The target is a DUF2470 domain-containing protein, possibly just one domain of it. The site combines an aromatic patch, a helical surface bearing arginine, and a methionine-containing loop near several glutamates.

Target sequence: MKDGLRSGEDRLVFADERAAMGDSPSRELLSLADDEGNSVSVNVLGRSSGWTAGLDAEIVVKTPFVSGRIDLALYVARLESWADALDRLDAGEDVAWMEMSSGPSIFIQLTGERDCPEVVVEDESGSMVTVRVPLVPPDGWIADHRERLRQVMDYWVPMLSG

Starting design, a 69-residue minibinder: GKLRVTVDEDDNVTVTVTDPRYRDVTATVRRLVREGDRAFVELTVEYTTAKGKRRRVPDEHVVPVVPAQ

Modelled complex:
């Protein structure tokens, strides 16, 4: 029943999207957290309404000291570069995801400044703030994130017509 | 950002490096889409990192369209 709709096809698509997002971890493309209250995540919010054929997303950083949120656009090429970044991380390399972006960038350094892993978030087009979060990823995190990426791409990319 | 990208009314794309940490930067336009006074530019960027490694990455920009030079 397409209750409240004048155009049934648009509402059916909307309802399907909502249900899938509500039941799936695919909204959380990146979710790194430790047991000390530090976390960095990238969450898919939905399709962009724009002509760029991308996703609206957000980067969320939380620590006991600071927390913040940055708007993020996720294009197909950015999702594909994340897959490459995961492969490089699995091979023991530090990565810089979206490093050349006019928006935010995420660096994952397996041996950071204090010889401990860290995630660095740069917001060079917005606040001009950089946050460095020491954070030891849990065991198996790369395989977990490969599955997250697969689900995000399988659900969203066909909808982008791109 | 590390690159400044401009698009003019004739669809000429100019890419300028604005971060001295990156060397030998080469950018190739993969796709340009315009809507009104905005442009979406998809680039392939090759560059040398501060640690001397060569990288080839995608990069995307949404920028205003400026008058032709």
């Amino acid at each position: 029943m397409k209750d409240g709709l004048r155009s049934g096809e648009d509402r059916l698509v909307f309802a399907d999207e909502r249900a899938a997002m509500g039941d799936s971890p695919s909204r959380e493309l990146l979710s790194l957290a430790d047991d000390e209250g530090n976390s960095v995540s990238v969450n898919v919010l939905g399709r962009s309404s724009g002509w760029t054929a991308g996703l609206d997303a957000e980067i969320v950083v939380k620590t006991p000291f600071v927390s913040g949120r940055i708007d993020l656009a996720l294009y197909v090429a950015r999702l594909e570069s994340w897959a490459d970044a995961l492969d490089r991380l699995d091979a023991g390399e530090d990565v810089a995801w979206m490093e050349m972006s006019s928006g935010p960038s995420i660096f994952i350094q397996l041996t950071g400044e204090r010889d401990c892993p860290e995630v660095v978030v740069e917001d060079e087009s917005g606040s001009m703030v950089t946050v460095r979060v020491p954070l030891v990823p849990p065991d198996g995190w790369i395989a977990d994130h490969r599955e997250r990426l697969r689900q995000v791409m399988d659900y969203w990319v066909p909808m982008l017509s791109g | 950002g590390k690159l400044r990208v401009t698009v003019d009314e004739d669809d000429n794309v100019t890419v300028t490096v604005t971060d001295p940490r990156y060397r030998d930067v080469t950018a190739t336009v993969r796709r340009l889409v315009r809507e009104g006074d905005r442009a979406f530019v998809e680039l392939t960027v090759e560059y040398t990192t501060a640690k001397g490694k060569r990288r080839r990455v995608p990069d995307e920009h949404v920028v205003p369209v400026v008058p032709a030079q």

The structures and binding outcomes here are all computational estimates, and none has been measured. Each trial makes one replacement in the template, meaning the best design so far, and is compared with it.

## Trial 1: Glu60Ala

The binder's Glu60, on its fifth strand, rests against the target's Tyr75 and forms a salt bridge with Arg78. What does Glu60Ala do?

Result: Predicted affinity is much lower, so the starting design remains the template. Alanine still touches Tyr75 but cannot pair with Arg78, which suggests that the salt bridge matters.

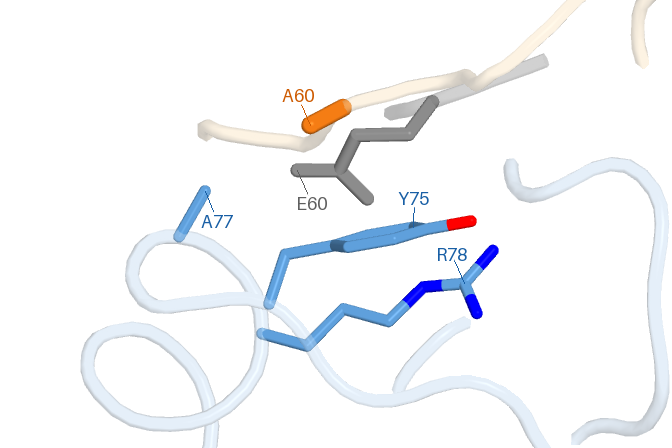
Glu60Ala beside the target's Tyr75, Ala77 and Arg78, with the old side chain gray, the new one orange and target residues blue. Each close-up shows one of several predicted models, with close polar atoms joined by dashes; the description keeps to bonds found in a majority of the models.

## Trial 2: His61Ala

Next along that strand, His61 only grazes the target's Met100 and Ser102. How does His61Ala fare?

Result: The modelled interaction gets weaker. Alanine makes little contact, and the binder's Tyr47 and Arg21 lose their polar links to the target's Glu99 and Glu124, respectively. The histidine may help position its neighbors.

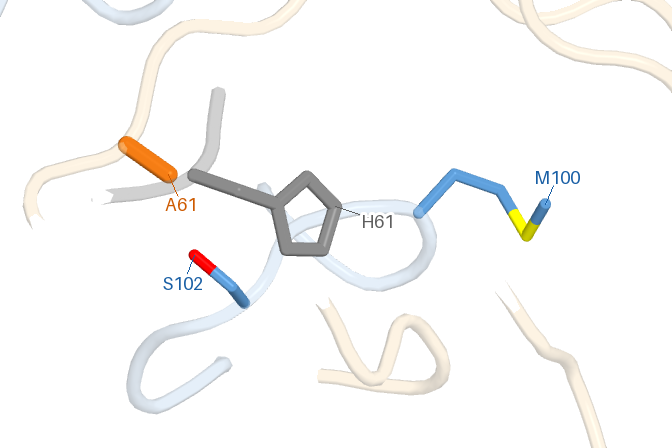
His61Ala with the target's Met100 and Ser102.

## Trial 3: Phe40Gln

On the binder's fourth strand, Phe40 lies against the target's Trp51, Thr52 and Tyr75. What follows from Phe40Gln?

Result: The replacement is computed to be unfavorable. Glutamine loses that packing and merely brushes the target's Ala53. A flexible, polar side chain is probably a poor substitute for a flat ring among aromatic partners.

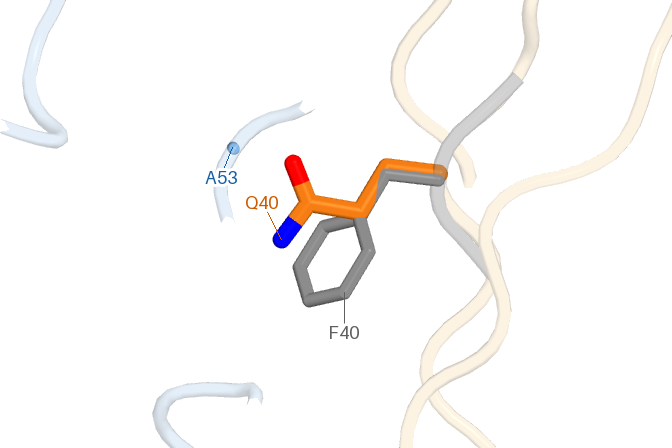
Phe40Gln near the target's Ala53, with the old binder laid onto the new pose.

## Trial 4: Glu35Met

Glu35, on the binder's third strand, both packs against the target's Trp51 and hydrogen-bonds to it. What happens with Glu35Met?

Result: By the model, this variant is far less likely to bind, and it has no reliable pose. Methionine offers similar length without the carboxylate, so the polar end may be what counts.

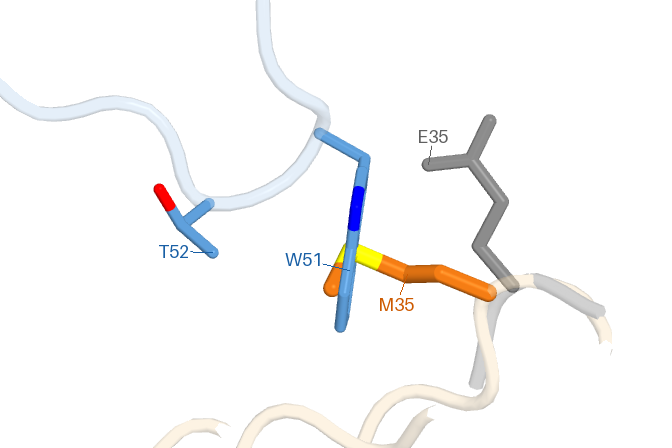
Glu35Met by the target's Trp51 and Thr52, with the variant laid onto the template's pose.

## Trial 5: Lys2Arg

The binder's Lys2, in the opening loop, forms salt bridges with the target's Glu122 and Glu124. It also hydrogen-bonds to Ser105 and the backbone of Glu99, and touches Met100. What is the effect of Lys2Arg?

Result: It is predicted to destabilize the complex. Arginine keeps the Glu122 bridge and makes backbone hydrogen bonds with Glu99 and Ser101, but loses Ser105 and Glu124. Lysine's compact charged tip seems to fit this polar cluster better than a broad guanidinium group.

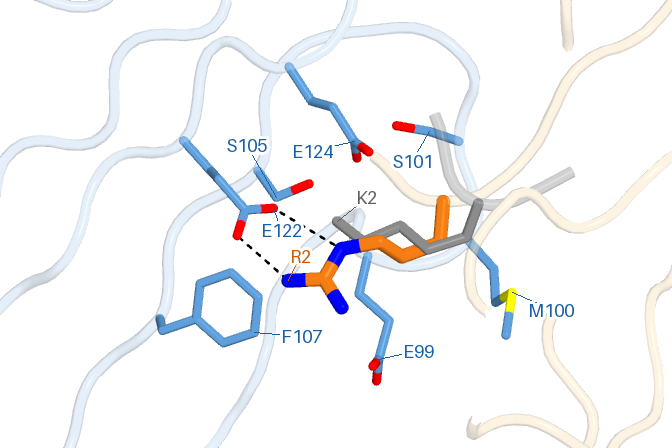
Lys2Arg among target residues including Glu99, Ser105, Glu122 and Glu124.

## Trial 6: Gly1Leu

The binder's first residue, Gly1, lightly touches the target's Ser101, Ser102 and Glu124. Where does Gly1Leu lead?

Result: The modelled interaction gets much weaker, with no dependable placement for the binder. A bulky hydrophobic group may crowd these polar surroundings or disturb the binder's adjacent Lys2.

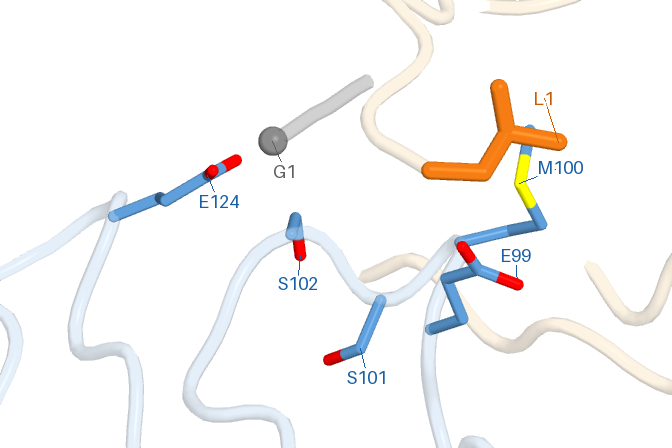
Gly1Leu near the target's Ser101, Ser102 and Glu124, with the variant laid onto the template's pose.

## Trial 7: Arg38Val

Arg38, on the binder's fourth strand, leans on the target's Trp51. How does Arg38Val compare?

Result: Predicted affinity is lower. Valine hardly reaches the tryptophan, suggesting that arginine's long side chain supplies useful surface against the ring.

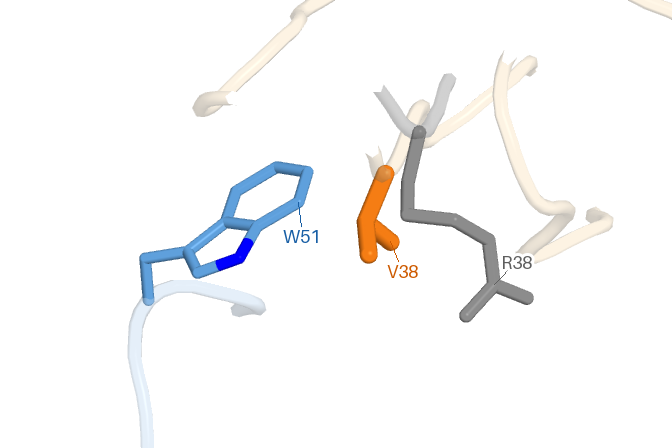
Arg38Val with the target's Trp51.

## Trial 8: Tyr22Asn

From a binder loop, Tyr22 packs against the target's Glu99 and hydrogen-bonds to it. What does the model make of Tyr22Asn?

Result: It is computed to be strongly unfavorable, and no trustworthy pose emerges. Asparagine can donate a hydrogen bond, but it lacks tyrosine's reach and broad ring, which may explain part of the loss.

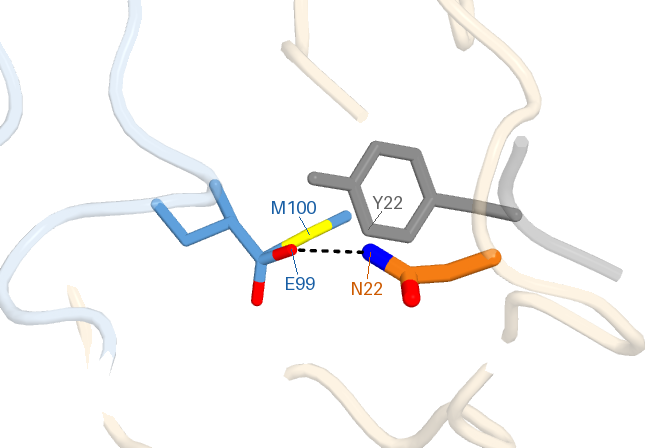
Tyr22Asn near the target's Glu99 and Met100.

## Trial 9: Glu60Phe

The template's Glu60 touches the target's Tyr75 while pairing with Arg78. What happens when Glu60Phe puts a ring there?

Result: The design is much less likely to bind, by the model, and its position on the target is uncertain. Whatever aromatic packing phenylalanine could offer apparently does not repay the lost charge pair.

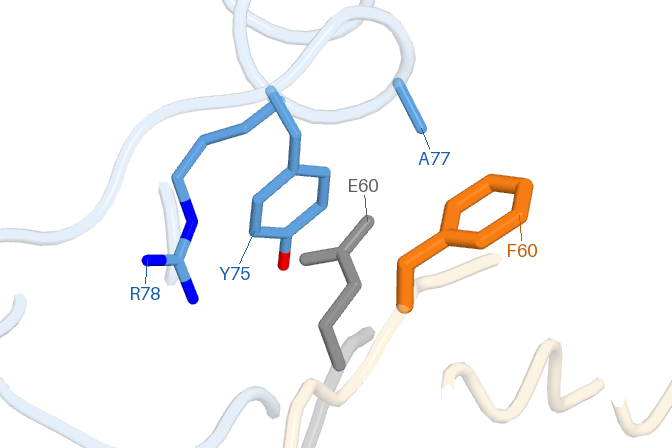
Glu60Phe with the target's Tyr75, Ala77 and Arg78.

## Trial 10: Phe40Leu

The binder's Phe40 spans the target's Trp51, Thr52 and Tyr75. How does the hydrophobic replacement Phe40Leu perform?

Result: It is predicted to destabilize the complex greatly. Leucine keeps only Trp51, and the binder's Glu60 loses its bridge to the target's Arg78. Together with glutamine, this suggests that the patch needs the ring's shape, and that hydrophobicity alone is insufficient.

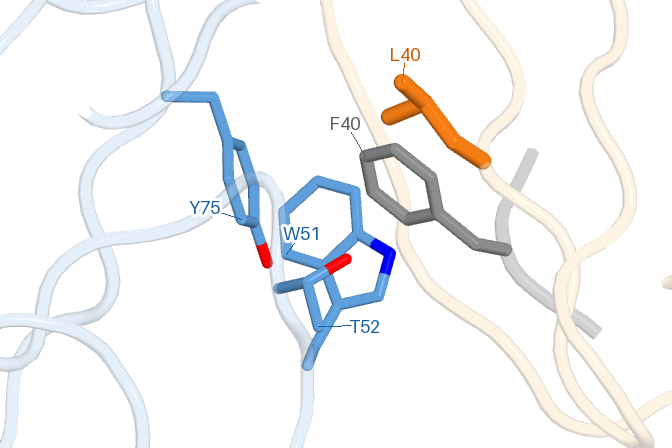
Phe40Leu against the target's Trp51, Thr52 and Tyr75.

## Trial 11: Glu60Asp

Glu60Asp keeps the negative charge on the binder residue that contacts the target's Tyr75 and Arg78, but shortens it by one carbon. What is the outcome?

Result: The modelled interaction gets weaker, though less so than with alanine or phenylalanine. Aspartate touches Tyr75 but forms no bridge to Arg78, so reach appears to matter along with charge.

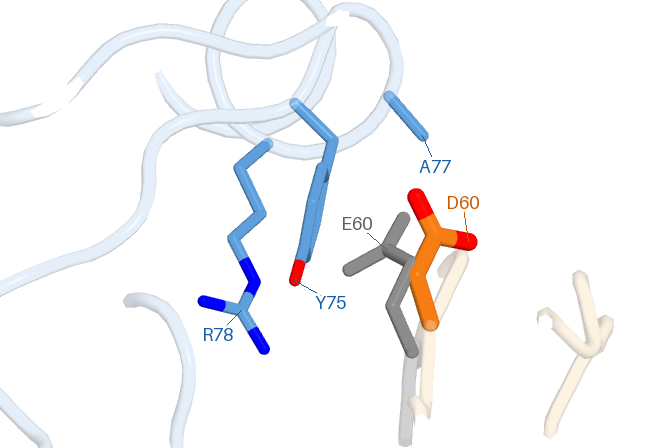
Glu60Asp beside the target's Tyr75, Ala77 and Arg78.

## Trial 12: Glu60Lys

Glu60Lys gives the same binder position, against the target's Tyr75 and paired with Arg78, a long positive side chain. How does the complex respond?

Result: Predicted affinity is far lower, and the model cannot settle on a pose. Lysine probably turns the attraction to Arg78 into repulsion.

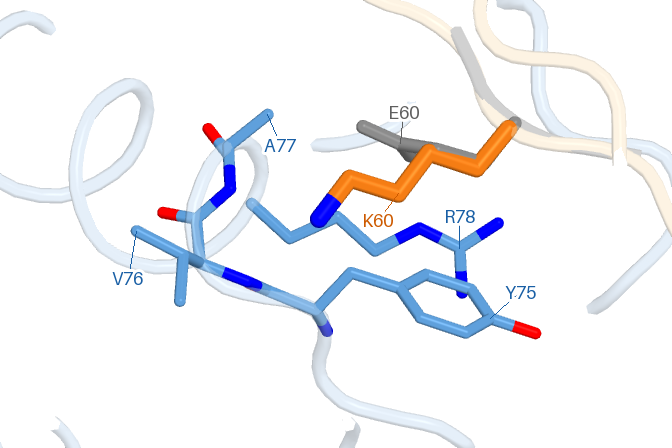
Glu60Lys near the target's Tyr75, Ala77 and Arg78, with the variant laid onto the template's pose.

## Trial 13: Tyr22Gly

Tyr22Gly removes the binder side chain that lies against the target's Glu99 and hydrogen-bonds to it. What comes of that?

Result: The replacement is computed to be unfavorable. Glycine makes no lasting contact, although the binder's Arg23 now pairs with Glu99. That partial compensation may be why glycine costs less than asparagine, while neither matches tyrosine.

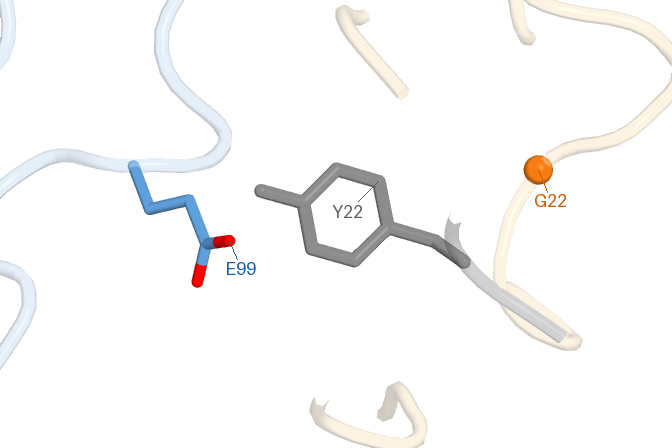
Tyr22Gly with the target's Glu99.

## Trial 14: Ala50Glu

Ala50 sits in a binder loop and has no persistent contact with the target. What does Ala50Glu do?

Result: Predicted affinity is much higher, and this variant becomes the template. The glutamate makes no lasting contact either, and the only gain is a hydrogen bond from the binder's Tyr22 to the backbone of the target's Glu99. The contacts do not explain so large an effect, which might arise from loop conformation or longer-range electrostatics.

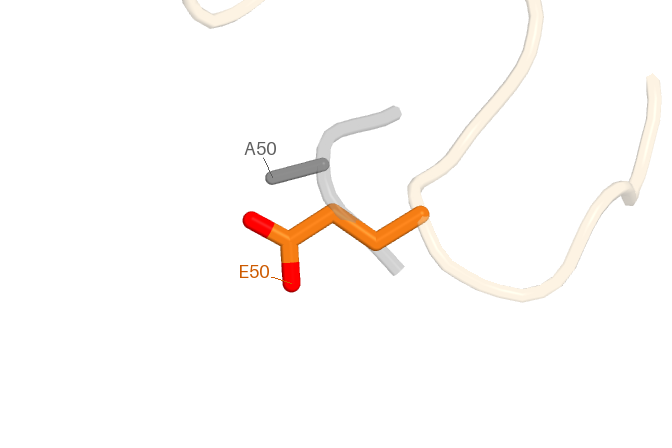
Ala50Glu, with no target residue close enough to be drawn.

## Trial 15: Asp59Ala

On the fifth strand of the new template, Asp59 packs against the target's Met100. How does Asp59Ala fare?

Result: It is predicted to stabilize the complex, and it joins Ala50Glu in the template. Alanine keeps the Met100 contact, while the binder's Glu60 gains hydrogen bonds with the target's Ser101 and Ser102, including one between backbones. A small nonpolar residue with an ordinary backbone may suit the methionine and let the strand settle against the target's loop.

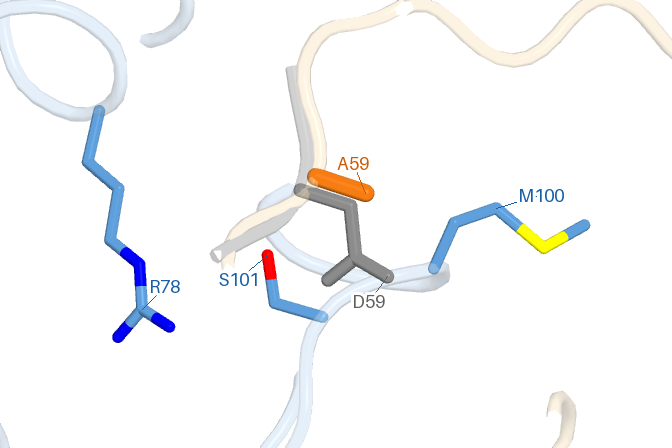
Asp59Ala with the target's Arg78, Met100 and Ser101.

## Trial 16: Glu60Trp

The binder's Glu60 now touches the target's Tyr75, pairs with Arg78, and hydrogen-bonds to Ser101 and Ser102. What follows from Glu60Trp?

Result: The modelled interaction gets far weaker. Tryptophan keeps backbone hydrogen bonds to the serines but lies against the target's Ala77 and Ser81, giving up Tyr75 and Arg78. Every replacement tried here points to a need for glutamate's combination of charge and length.

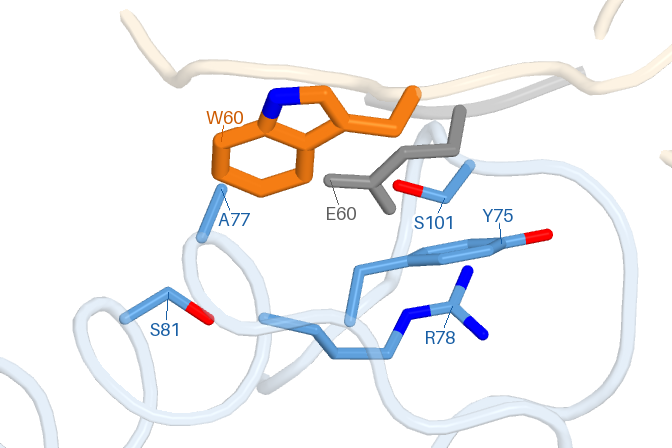
Glu60Trp among the target's Tyr75, Ala77, Arg78, Ser81 and Ser101.

## Trial 17: Ala59Pro

The template's Ala59 rests on the target's Met100. What is the effect of Ala59Pro, another small nonpolar choice?

Result: By the model, binding becomes much less likely. Proline touches Met100 and Ser101, but the binder's Lys2 loses its hydrogen bonds to the target's Glu99 and Ser105, and binder Arg21 parts from target Glu124. Proline restricts the backbone and lacks an amide hydrogen, so it may distort the strand and shift the interface.

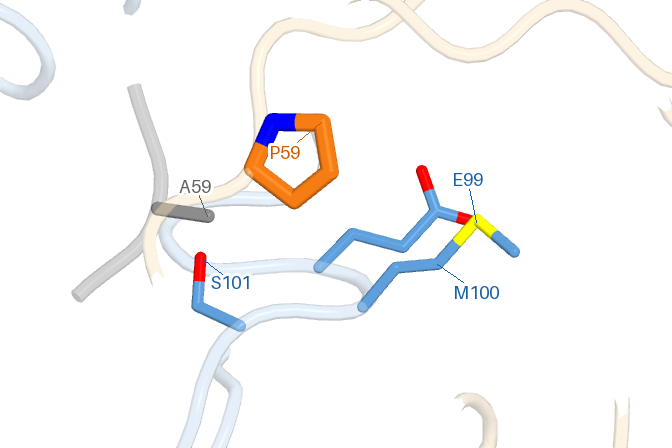
Ala59Pro with the target's Glu99, Met100 and Ser101.

## Trial 18: Val45Glu

Val45, on the binder's fourth strand, also contacts the target's Met100. What happens with Val45Glu?

Result: The replacement is computed to be highly unfavorable, leaving no credible pose. It likely forces a charge into a hydrophobic contact, where shedding water is costly.

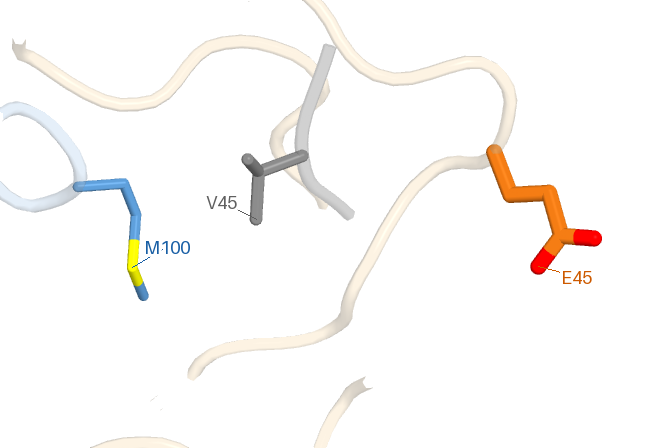
Val45Glu by the target's Met100, with the variant laid onto the template's pose.

## What the target wants

The best design carries Ala50Glu and Asp59Ala. Its predicted affinity is much higher than that of the starting design, and its interface is modelled with confidence.

Final sequence: GKLRVTVDEDDNVTVTVTDPRYRDVTATVRRLVREGDRAFVELTVEYTTEKGKRRRVPAEHVVPVVPAQ

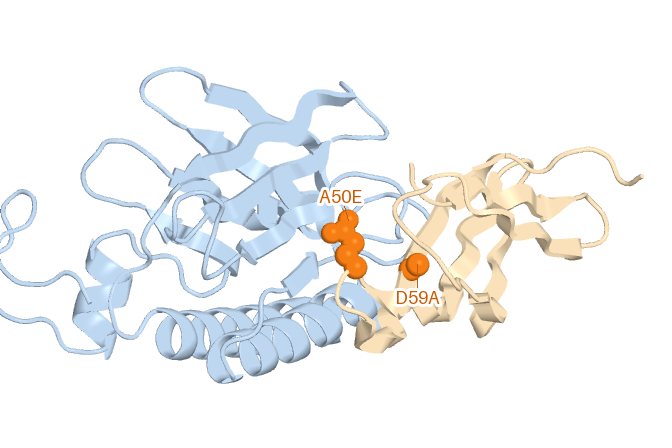
The whole final complex, with the target pale blue, the binder pale orange and the side chains that differ from the start as orange spheres.

The predictions favor a binder with glutamate at position 60, long enough to reach the target's Arg78, and lysine at position 2, facing the target's Glu122, Glu124 and Ser105. At the target's aromatic patch, they favor the binder's Phe40 ring across Trp51 and Tyr75, with the long polar side chains of binder Glu35 and Arg38 against Trp51.

Around the target's Met100, they favor nonpolar binder residues, Val45 and Ala59, with Tyr22 and His61 retained and glycine kept at position 1. Glutamate at binder position 50 is also favored, for reasons the contacts leave open.

The predictions argue against shortening, neutralizing or reversing the binder's Glu60, and against giving up its rings at positions 22 and 40. They also disfavor a charge at position 45, a bulky residue at position 1 and proline at position 59. Even conservative replacements, such as arginine for Lys2, lower predicted affinity, so shape and reach appear to matter here as well as chemical class.